Reading a Binding Site One Replacement at a Time

How does a small helical protein hold on to a surface that is greasy in one place, charged in another and lined with exposed backbone in a third? That is the problem posed by this site on the major tail protein, a building block of the tail tube in many phages. A helix offers oily side chains beside acidic and basic ones, and neighbouring strands add hydrophobic residues and backbone groups that need polar partners. A binder must match each patch with the right chemistry.

Target sequence, major tail protein (possibly one domain of it): MKDYTYTIEVKGKTKKKTVLTFFYKGEKFGTRTSTKPPEAFEAYAVVEEPGQAPGILAVGKIKTCEQNTREMNNFYSRTGRQEKAFTILLK
Starting binder sequence, a 91-residue minibinder: GKKRKLSKKQVKETKKFLKKQLKKLDKLIKEVSDDALNQINMAVIVLVSVMPDYPSPKKGKESKPTKEEIEEVKKAAKALINSDEDLYVPQ

Backbone model:
């Protein structure tokens, strides 16, 4: 399942910010802009529904993305939903 | 378009999930941090799926919501939590 790609850039001269841009099959589906440096970002999480563009669930540390992924999948399971979340490492 | 009515148990789980996200968001409130954005995304993904009038996030939209947008997410979640109405999800 590896149609997910990303870019990460640092923008600005004085007040630097990190911009992550996320793609599915070459199409942009989300961004995150942050004052944290690129090293702070280890993973992101997405939600998929068949036939739909993915959505960004979380961006940050691996543990945060995994926790939010588990919480969302537990919710989907308990409510009989077909959506699925998963964590993707930035590397 | 086809819709499916959630059972009373599934409605209760949806409200419980949204309450949890609002609690986490309240603890993060002083700035629109990356963690706050993650909790907003957790809530918005669910709100979009169960509220037919709730606006979907645009593809490729920059990820930084305004304070007004955050308050609208909180308002919508609170209204759903306090409602006795049935909930429906797409199928």
């Amino acid at each position: 399942m590896k149609d997910y790609t990303y870019t990460i850039e640092v923008k600005g001269k004085t007040k630097k910010k990190t911009v992550l841009t996320f793609f599915y099959k070459g199409e942009k589906f989300g961004t995150r802009t942050s004052t944290k440096p690129p090293e702070a970002f280890e993973a992101y999480a997405v939600v998929e529904e068949p036939g739909q563009a993915p959505g960004i669930l979380a961006v940050g540390k691996i543990k945060t993305c995994e926790q939010n992924t588990r919480e969302m999948n537990n919710f989907y399971s308990r409510t009989g939903r077909q959506e699925k979340a998963f964590t993707i490492l930035l590397k | 378009g086809k819709k499916r009515k959630l059972s009373k148990k599934q409605v209760k789980e949806t409200k419980k999930f949204l309450k949890k996200q609002l609690k986490k968001l309240d603890k993060l409130i002083k700035e629109v941090s990356d963690d706050a954005l993650n909790q907003i995304n957790m809530a918005v993904i669910v709100l979009v799926s169960v509220m037919p009038d709730y606006p979907s996030p645009k593809k490729g939209k920059e990820s930084k919501p305004t304070k007004e947008e955050i308050e609208e997410v909180k308002k919508a979640a609170k209204a759903l939590i306090n409602s006795d109405e049935d909930l429906y999800v797409p199928q």

On the target, Leu57, Met72 and Phe75 form much of the greasy ground. Glu71 brings negative charge, while Arg32, Arg78 and Arg81 bring positive charge. The binder meets them mainly with its helices 1 and 2, helped by its two strands and a loop. Each candidate below changes the incumbent, meaning the best design so far. All structures and outcomes here are computed, not measured, so real binding could turn out differently.

Candidate 1. Binder Asn38 sits in helix 2, and the replacement N38T trades its amide for a smaller side chain with a hydroxyl. Can threonine do the same job? Result: the modelled interface deteriorates, and the incumbent stays. Asn38 hydrogen-bonds to target Arg32 and to the backbone of target Val59, and it rests against target Ala58. With Thr38 the model settles on no trustworthy arrangement, so no new contacts can be read. Threonine is probably too short to replace the amide's polar reach.

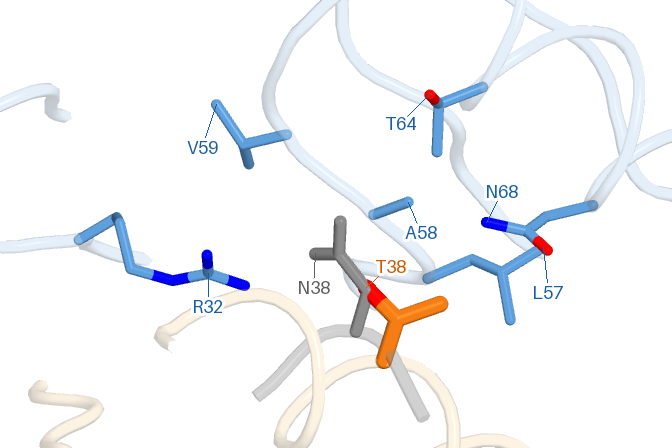
Close-up of N38T, with target residues Arg32, Leu57, Ala58, Val59, Thr64 and Asn68. Here and below, any dashes link polar atoms that lie close in one sampled model; only those that persist from model to model count as bonds in the text.

Candidate 2. One helical turn on, N41D keeps the size of binder Asn41 almost unchanged but adds a negative charge. Does the charge matter? Result: predicted affinity falls sharply, and the incumbent is kept. Asn41 hydrogen-bonds to the backbone of target Ile56 and lies against target Leu57. For Asp41 the model again gives no reliable pose. A likely reason is that a full charge is poorly suited to a place beside a leucine, where a neutral amide fits.

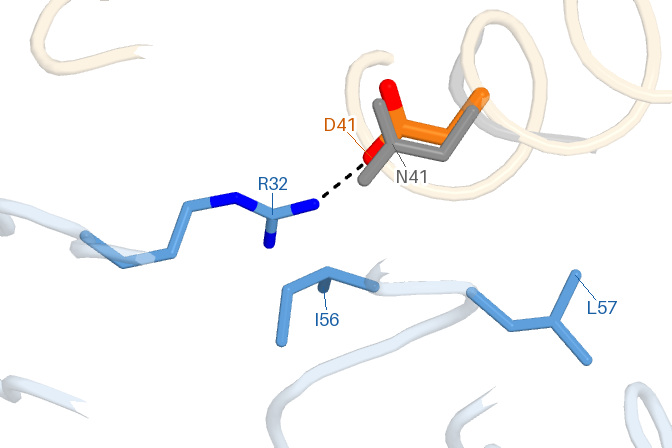
Close-up of N41D, with target residues Arg32, Ile56 and Leu57.

Candidate 3. Binder Ala43 is also in helix 2, and A43L gives it a much larger, greasy side chain. Is there anything to gain? Result: the replacement is computed to be favorable, and this candidate becomes the incumbent. Neither Ala43 nor Leu43 has a steady contact with the target. Two contacts even disappear elsewhere: a backbone hydrogen bond from binder Asp34 to target Arg32, and one from binder Gln39 to target Asn68. The contacts do not explain the gain.

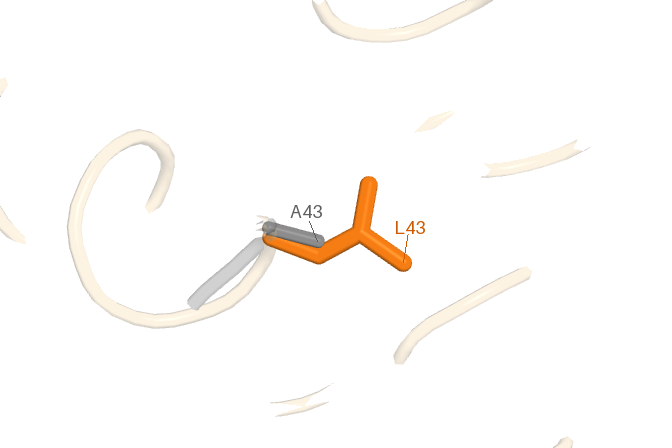
Close-up of A43L, where no target residue is close enough to be drawn.

Candidate 4. M42R puts a long, positively charged side chain where helix 2 of the binder has a methionine. Could the new charge find a partner? Result: the modelled interface becomes much worse, so the incumbent stands. Met42 lies against target Leu57, Asn68, Glu71 and Met72. Arg42 still touches Leu57, Asn68 and Met72, and gains a hydrogen bond to Asn68 and a salt bridge with Glu71. Yet binder Lys20 loses its own salt bridge with Glu71, and binder Phe17 loses contact there. Burying a charge among greasy neighbours probably costs more than the new bonds return.

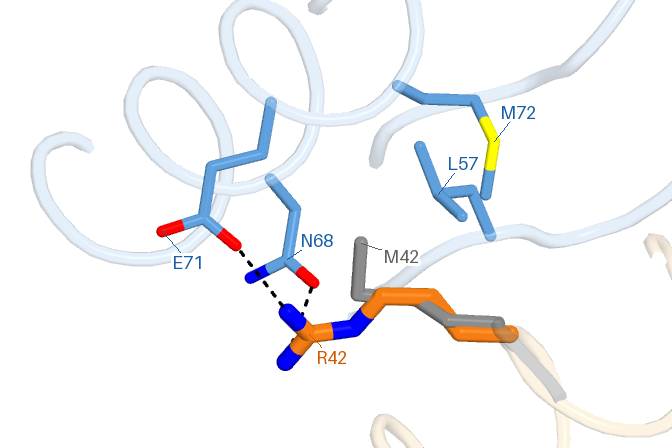
Close-up of M42R, with target residues Leu57, Asn68, Glu71 and Met72.

Candidate 5. T14P places a proline within helix 1 of the binder. Can the helix accommodate it? Result: predicted affinity falls, and the incumbent remains. Thr14 packs on target Phe75, and Pro14 touches both Phe75 and target Thr79, so local contact is not what is missing. Binder Gln10 loses its packing on Thr79, and binder Lys20 its packing on Glu71. Proline commonly disturbs a helix, which may explain the loss.

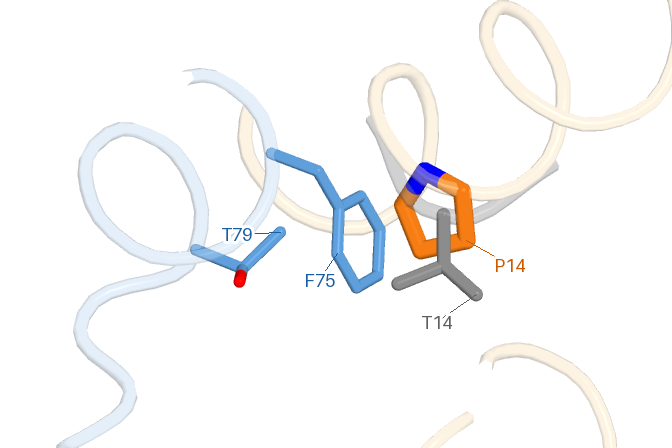
Close-up of T14P, with target residues Phe75 and Thr79.

Candidate 6. Binder Glu62 lies in a loop, and E62Q removes its charge while keeping its size. Does the loop need that charge? Result: the modelled interface is essentially unchanged, and the incumbent is retained. Glu62 rests on target Thr31, whereas Gln62 makes a backbone hydrogen bond to target Thr33. One modest contact seems to stand in for another.

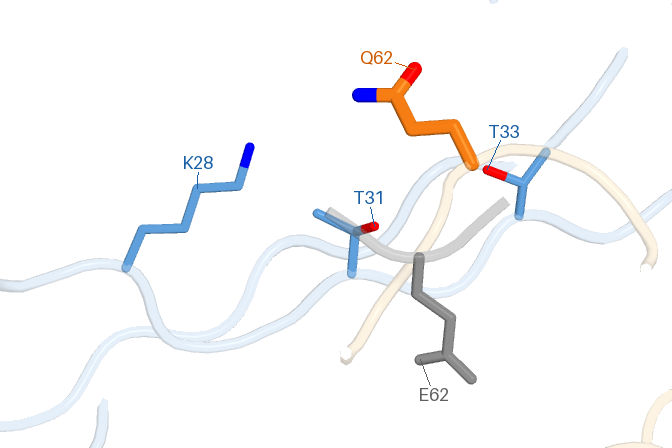
Close-up of E62Q, the old binder laid onto the new pose, with target residues Lys28, Thr31 and Thr33.

Candidate 7. K24N swaps a long, charged side chain in helix 1 of the binder for a short, neutral one. Will polarity alone be enough? Result: the replacement is computed to be unfavorable, and the incumbent holds. Lys24 forms a salt bridge with target Glu71, while Asn24 has no steady contact. Binder Phe17 also loses its packing on Glu71. The missing positive charge is the likely cause.

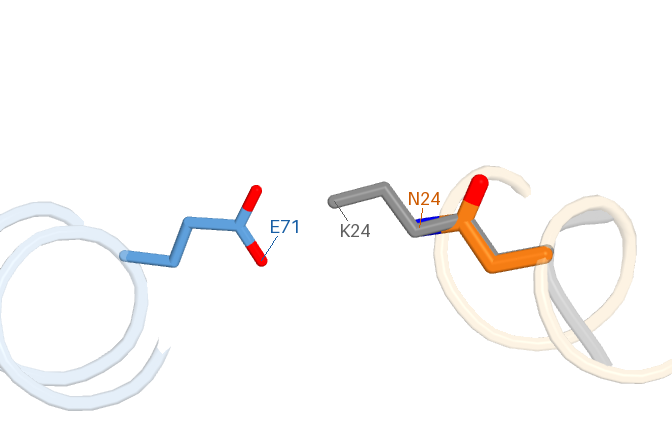
Close-up of K24N, with target residue Glu71.

Candidate 8. D34N neutralises an aspartate in helix 2 of the binder with hardly any change in size. Is an amide a fair exchange? Result: the modelled interface deteriorates, leaving the incumbent in place. Asp34 has a salt bridge with target Arg32, a hydrogen bond to target Ser34 and packing on target Phe41. Asn34 instead hydrogen-bonds to Arg32, through both backbone and side chain, and to the backbone of target Val59. Elsewhere, binder Asn41 loses its packing on Leu57 and binder Met42 its packing on Glu71. Those losses may contribute, but the contacts do not settle the cause.

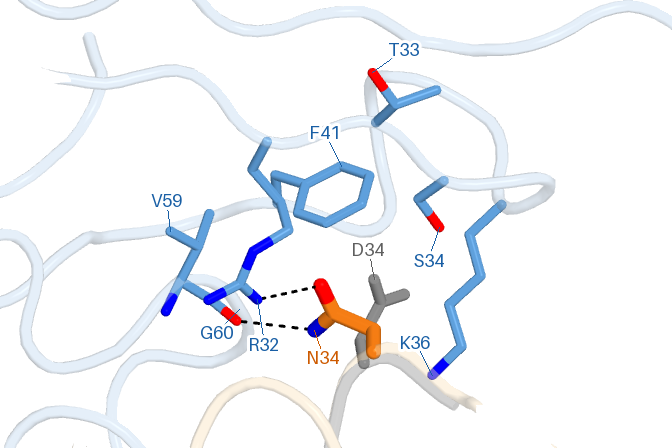
Close-up of D34N, with target residues Arg32, Thr33, Ser34, Lys36, Phe41, Val59 and Gly60.

Candidate 9. K24A returns to position 24 in helix 1 of the binder and cuts the side chain back to a methyl group. How does it compare with lysine? Result: predicted affinity drops, and the incumbent stays. The salt bridge from Lys24 to target Glu71 vanishes, and Ala24 makes no steady contact. As with asparagine here, the absent positive charge is the simplest explanation.

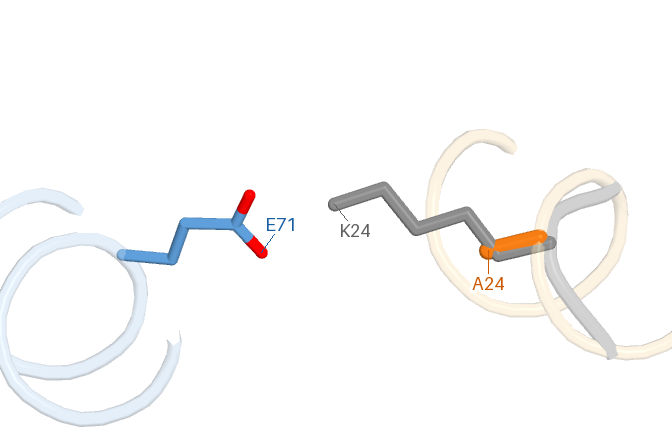
Close-up of K24A, with target residue Glu71.

Candidate 10. G1M/E62S changes the binder's first residue, in a loop, and shortens loop residue 62. Do the two together help? Result: the pair is computed to be unfavorable, so the incumbent is unchanged. Neither Gly1 nor Met1 touches the target steadily. Glu62 and Ser62 both rest on target Thr31, and binder Lys61 even gains a backbone hydrogen bond to Thr31. The contacts do not explain the decline, nor can it be assigned to either replacement.

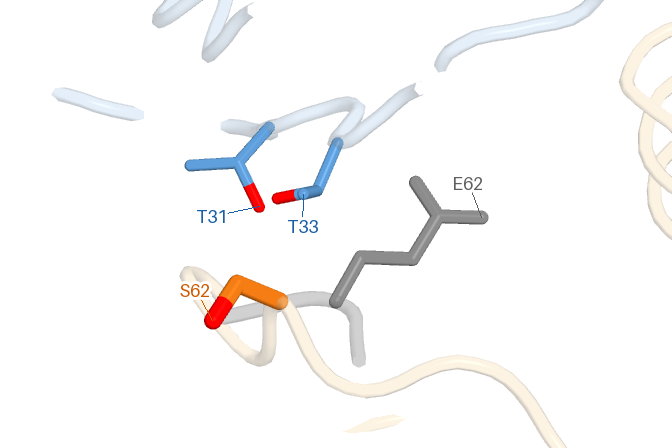
Close-up of E62S, with target residues Thr31 and Thr33.

Candidate 11. Q10E gives helix 1 of the binder a negative charge in place of a neutral amide of similar size. Is the charge welcome? Result: the modelled interface improves, and this candidate becomes the incumbent. Gln10 hydrogen-bonds to the backbone of target Thr79 and packs on that residue; Glu10 keeps only the packing. The negative charge may suit a neighbourhood containing target Arg78, though no direct bond to it appears.

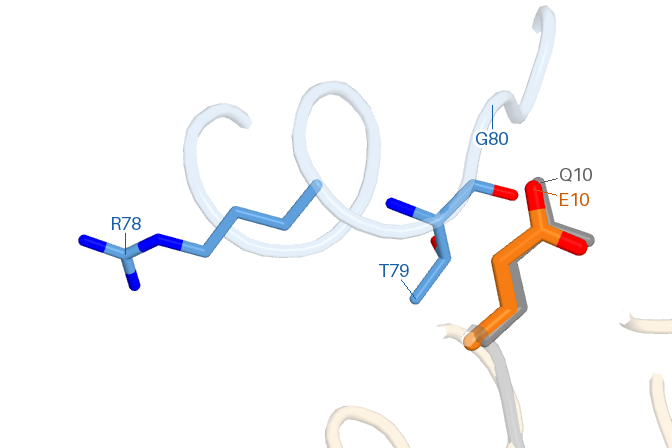
Close-up of Q10E, with target residues Arg78, Thr79 and Gly80.

Candidate 12. Q21A/E62F trims a helix 1 side chain of the binder and puts an aromatic ring in its loop. Where does the balance fall? Result: predicted affinity barely moves, and the incumbent is kept. Gln21 loses its hydrogen bond to target Glu71, and the faint touch of Glu62 on target Thr31 goes too. In return, binder Glu13 forms a salt bridge with target Arg78, and binder Ser63 packs on Thr31. Gains and losses may cancel, but the pair hides the separate effects.

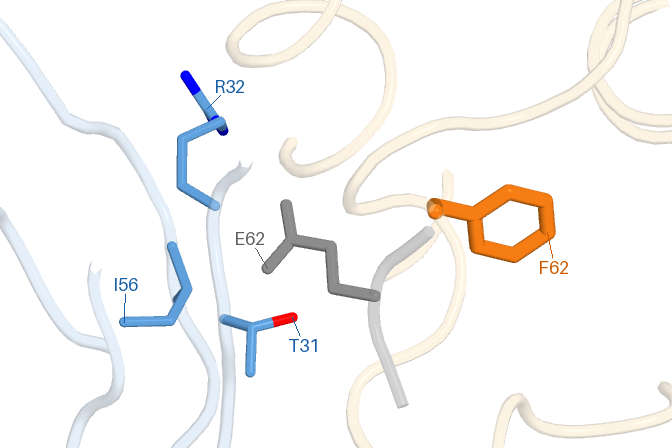
Close-up of E62F, with target residues Thr31, Arg32 and Ile56.

Candidate 13. V89L enlarges a greasy side chain in strand 2 of the binder. Is bigger better? Result: the modelled interface deteriorates, and the incumbent survives. Val89 and Leu89 both pack on target Arg81, but binder Arg4 loses its hydrogen bond to the backbone of target Gly80. The extra bulk may crowd this edge.

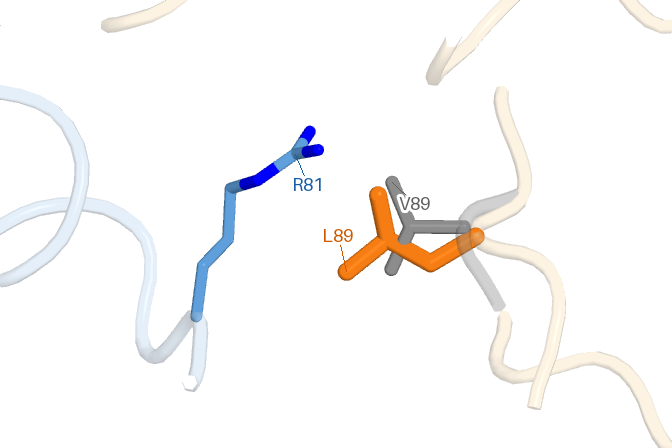
Close-up of V89L, with target residue Arg81.

Candidate 14. K59R exchanges one positive side chain for another in a loop of the binder. Does the type of positive group matter? Result: there is no meaningful computed change, so the incumbent stays. Lys59 has a salt bridge with target Glu27 and packs on target Phe29. Arg59 instead hydrogen-bonds to target Gln52 and the backbone of target Ala53, and packs on Ala53. The new set of contacts appears to be worth about as much as the old.

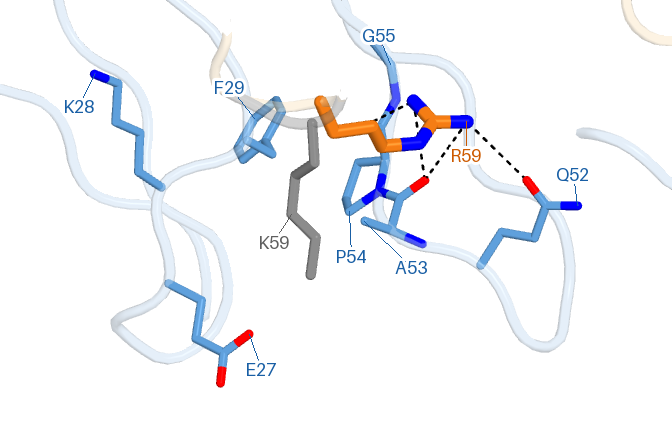
Close-up of K59R, with target residues Glu27, Lys28, Phe29, Gln52, Ala53, Pro54 and Gly55.

Candidate 15. L37H replaces a greasy side chain in helix 2 of the binder with a polar aromatic ring. Could the ring serve as well? Result: predicted affinity falls steeply, and the incumbent remains. Leu37 packs on target Arg32; His37 does so too and adds a hydrogen bond. The extra bond does not rescue the design, perhaps because this position favors a greasy side chain over a polar one.

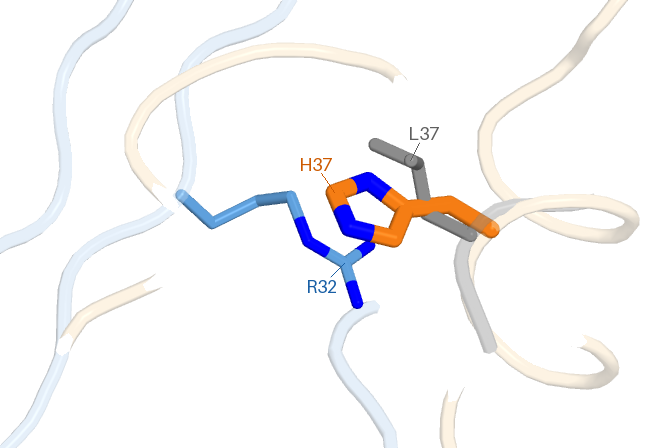
Close-up of L37H, with target residue Arg32.

Candidate 16. V89D puts a negative charge at position 89 in strand 2 of the binder. Does it pay to go from greasy to acidic? Result: the replacement is computed to be strongly unfavorable, and the incumbent holds. Val89 packs on target Arg81, and Asp89 forms a salt bridge with it. However, binder Arg4 loses its hydrogen bonds to the backbone of target Thr79 and Gly80 and ends up near the like charge of Arg81. That disturbance probably outweighs the new salt bridge.

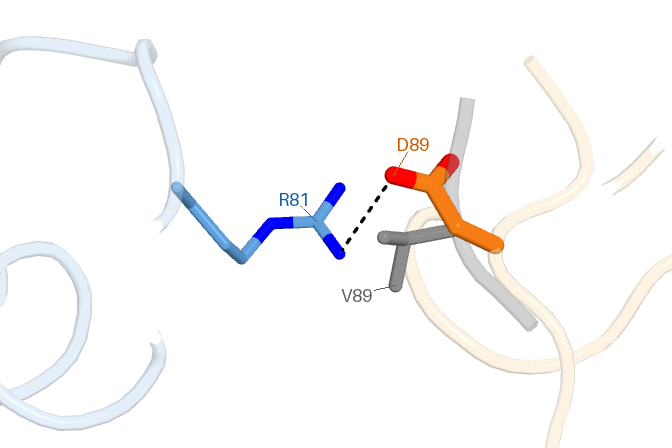
Close-up of V89D, with target residue Arg81.

Candidate 17. S49F/E62L brings a large aromatic ring to helix 2 of the binder and a greasy side chain to its loop. Does more hydrophobic surface help? Result: the modelled interface worsens greatly, and the incumbent is untouched. Ser49 hydrogen-bonds to target Arg81, whereas Phe49 only packs on it. Glu62 touches target Thr31 lightly, and Leu62 not at all. Binder Lys59 gains a salt bridge with target Glu49 and a hydrogen bond to target Gln52. Losing the polar link to Arg81 may matter, but the two replacements cannot be separated.

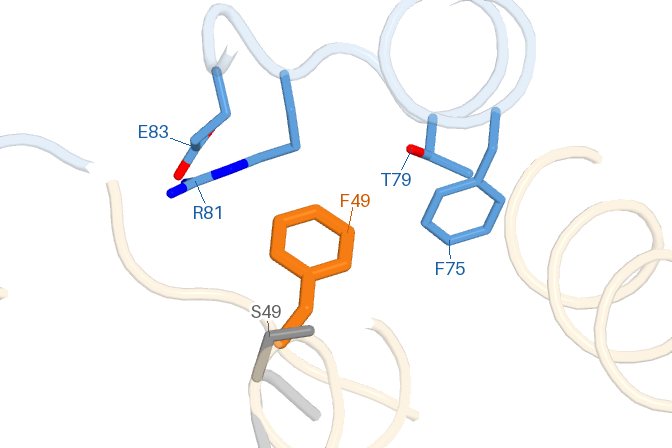
Close-up of S49F, with target residues Phe75, Thr79, Arg81 and Glu83.

Candidate 18. D34G/V48I removes a whole side chain from helix 2 of the binder and slightly enlarges another in the same helix. Can such a pair pay off? Result: predicted affinity rises, and this candidate becomes the incumbent. Asp34 has salt bridges with target Arg32 and Lys36, a hydrogen bond to target Ser34 and packing on target Phe41; Gly34 has no steady contact. Position 48 has none before or after. Binder Ile45 gains packing on target Met72, while binder Met42 loses its packing on Glu71. These contacts do not account for the gain, and neither replacement can claim it alone.

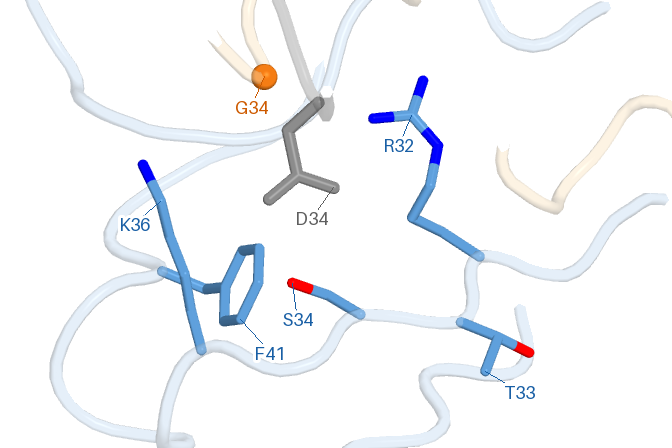
Close-up of D34G, with target residues Arg32, Thr33, Ser34, Lys36 and Phe41.

Candidate 19. Y54F strips the hydroxyl from a loop tyrosine of the binder. Is it missed? Result: the computed outcome is about the same, and the incumbent stays. Neither Tyr54 nor Phe54 has a steady contact with the target, which fits the lack of effect.

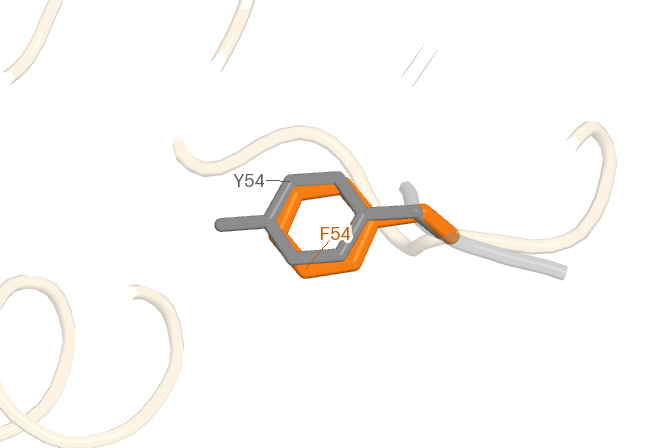
Close-up of Y54F, where no target residue is close enough to be drawn.

The overall best design therefore carries A43L/Q10E/D34G/V48I, and its interface is predicted to be much better than that of the start.

Final binder sequence: GKKRKLSKKEVKETKKFLKKQLKKLDKLIKEVSGDALNQINMLVIVLISVMPDYPSPKKGKESKPTKEEIEEVKKAAKALINSDEDLYVPQ

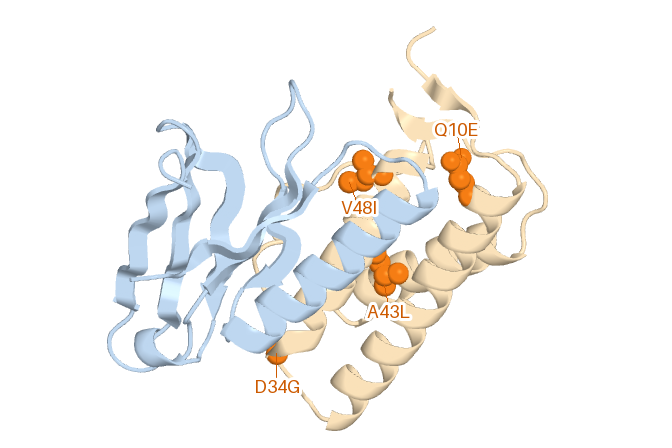
The whole final complex, target pale blue and binder pale orange, with the side chains that differ from the start as orange spheres.

What does this target want from a binder? The predictions favor a greasy center in helix 2. Met42 meets target Leu57 and Met72, and Leu37 lies on target Arg32; a polar or charged side chain at either position is heavily penalised, even when it gains new bonds. Ile45, Val46 and Phe17 extend the greasy contact, though none of them was varied.

Around that center, polar groups need to be exact. Asparagine is favored at 38 and 41, where it reaches the backbone of target Val59 and Ile56. Lysine is favored at 24, facing target Glu71, since both neutral substitutes do worse. Glutamate is preferred to glutamine at 10, beside target Thr79.

Near target Arg81, valine at 89 is favored over both a larger greasy residue and an acid. Serine at 49 looks worth keeping, but its only test came with a second replacement. Proline is best avoided at 14, within helix 1.

Some lessons stay open. Leucine at 43 helps without touching the target. At 34, asparagine is worse than aspartate, while glycine appears only in a favorable pair with isoleucine at 48. Loop positions 54 and 59 tolerate the similar residues tried there, and 62 accepts glutamine, though its other replacements were tested only in pairs. The broad advice is to judge a replacement by the whole interface, because a new bond in the model often comes with a worse prediction overall.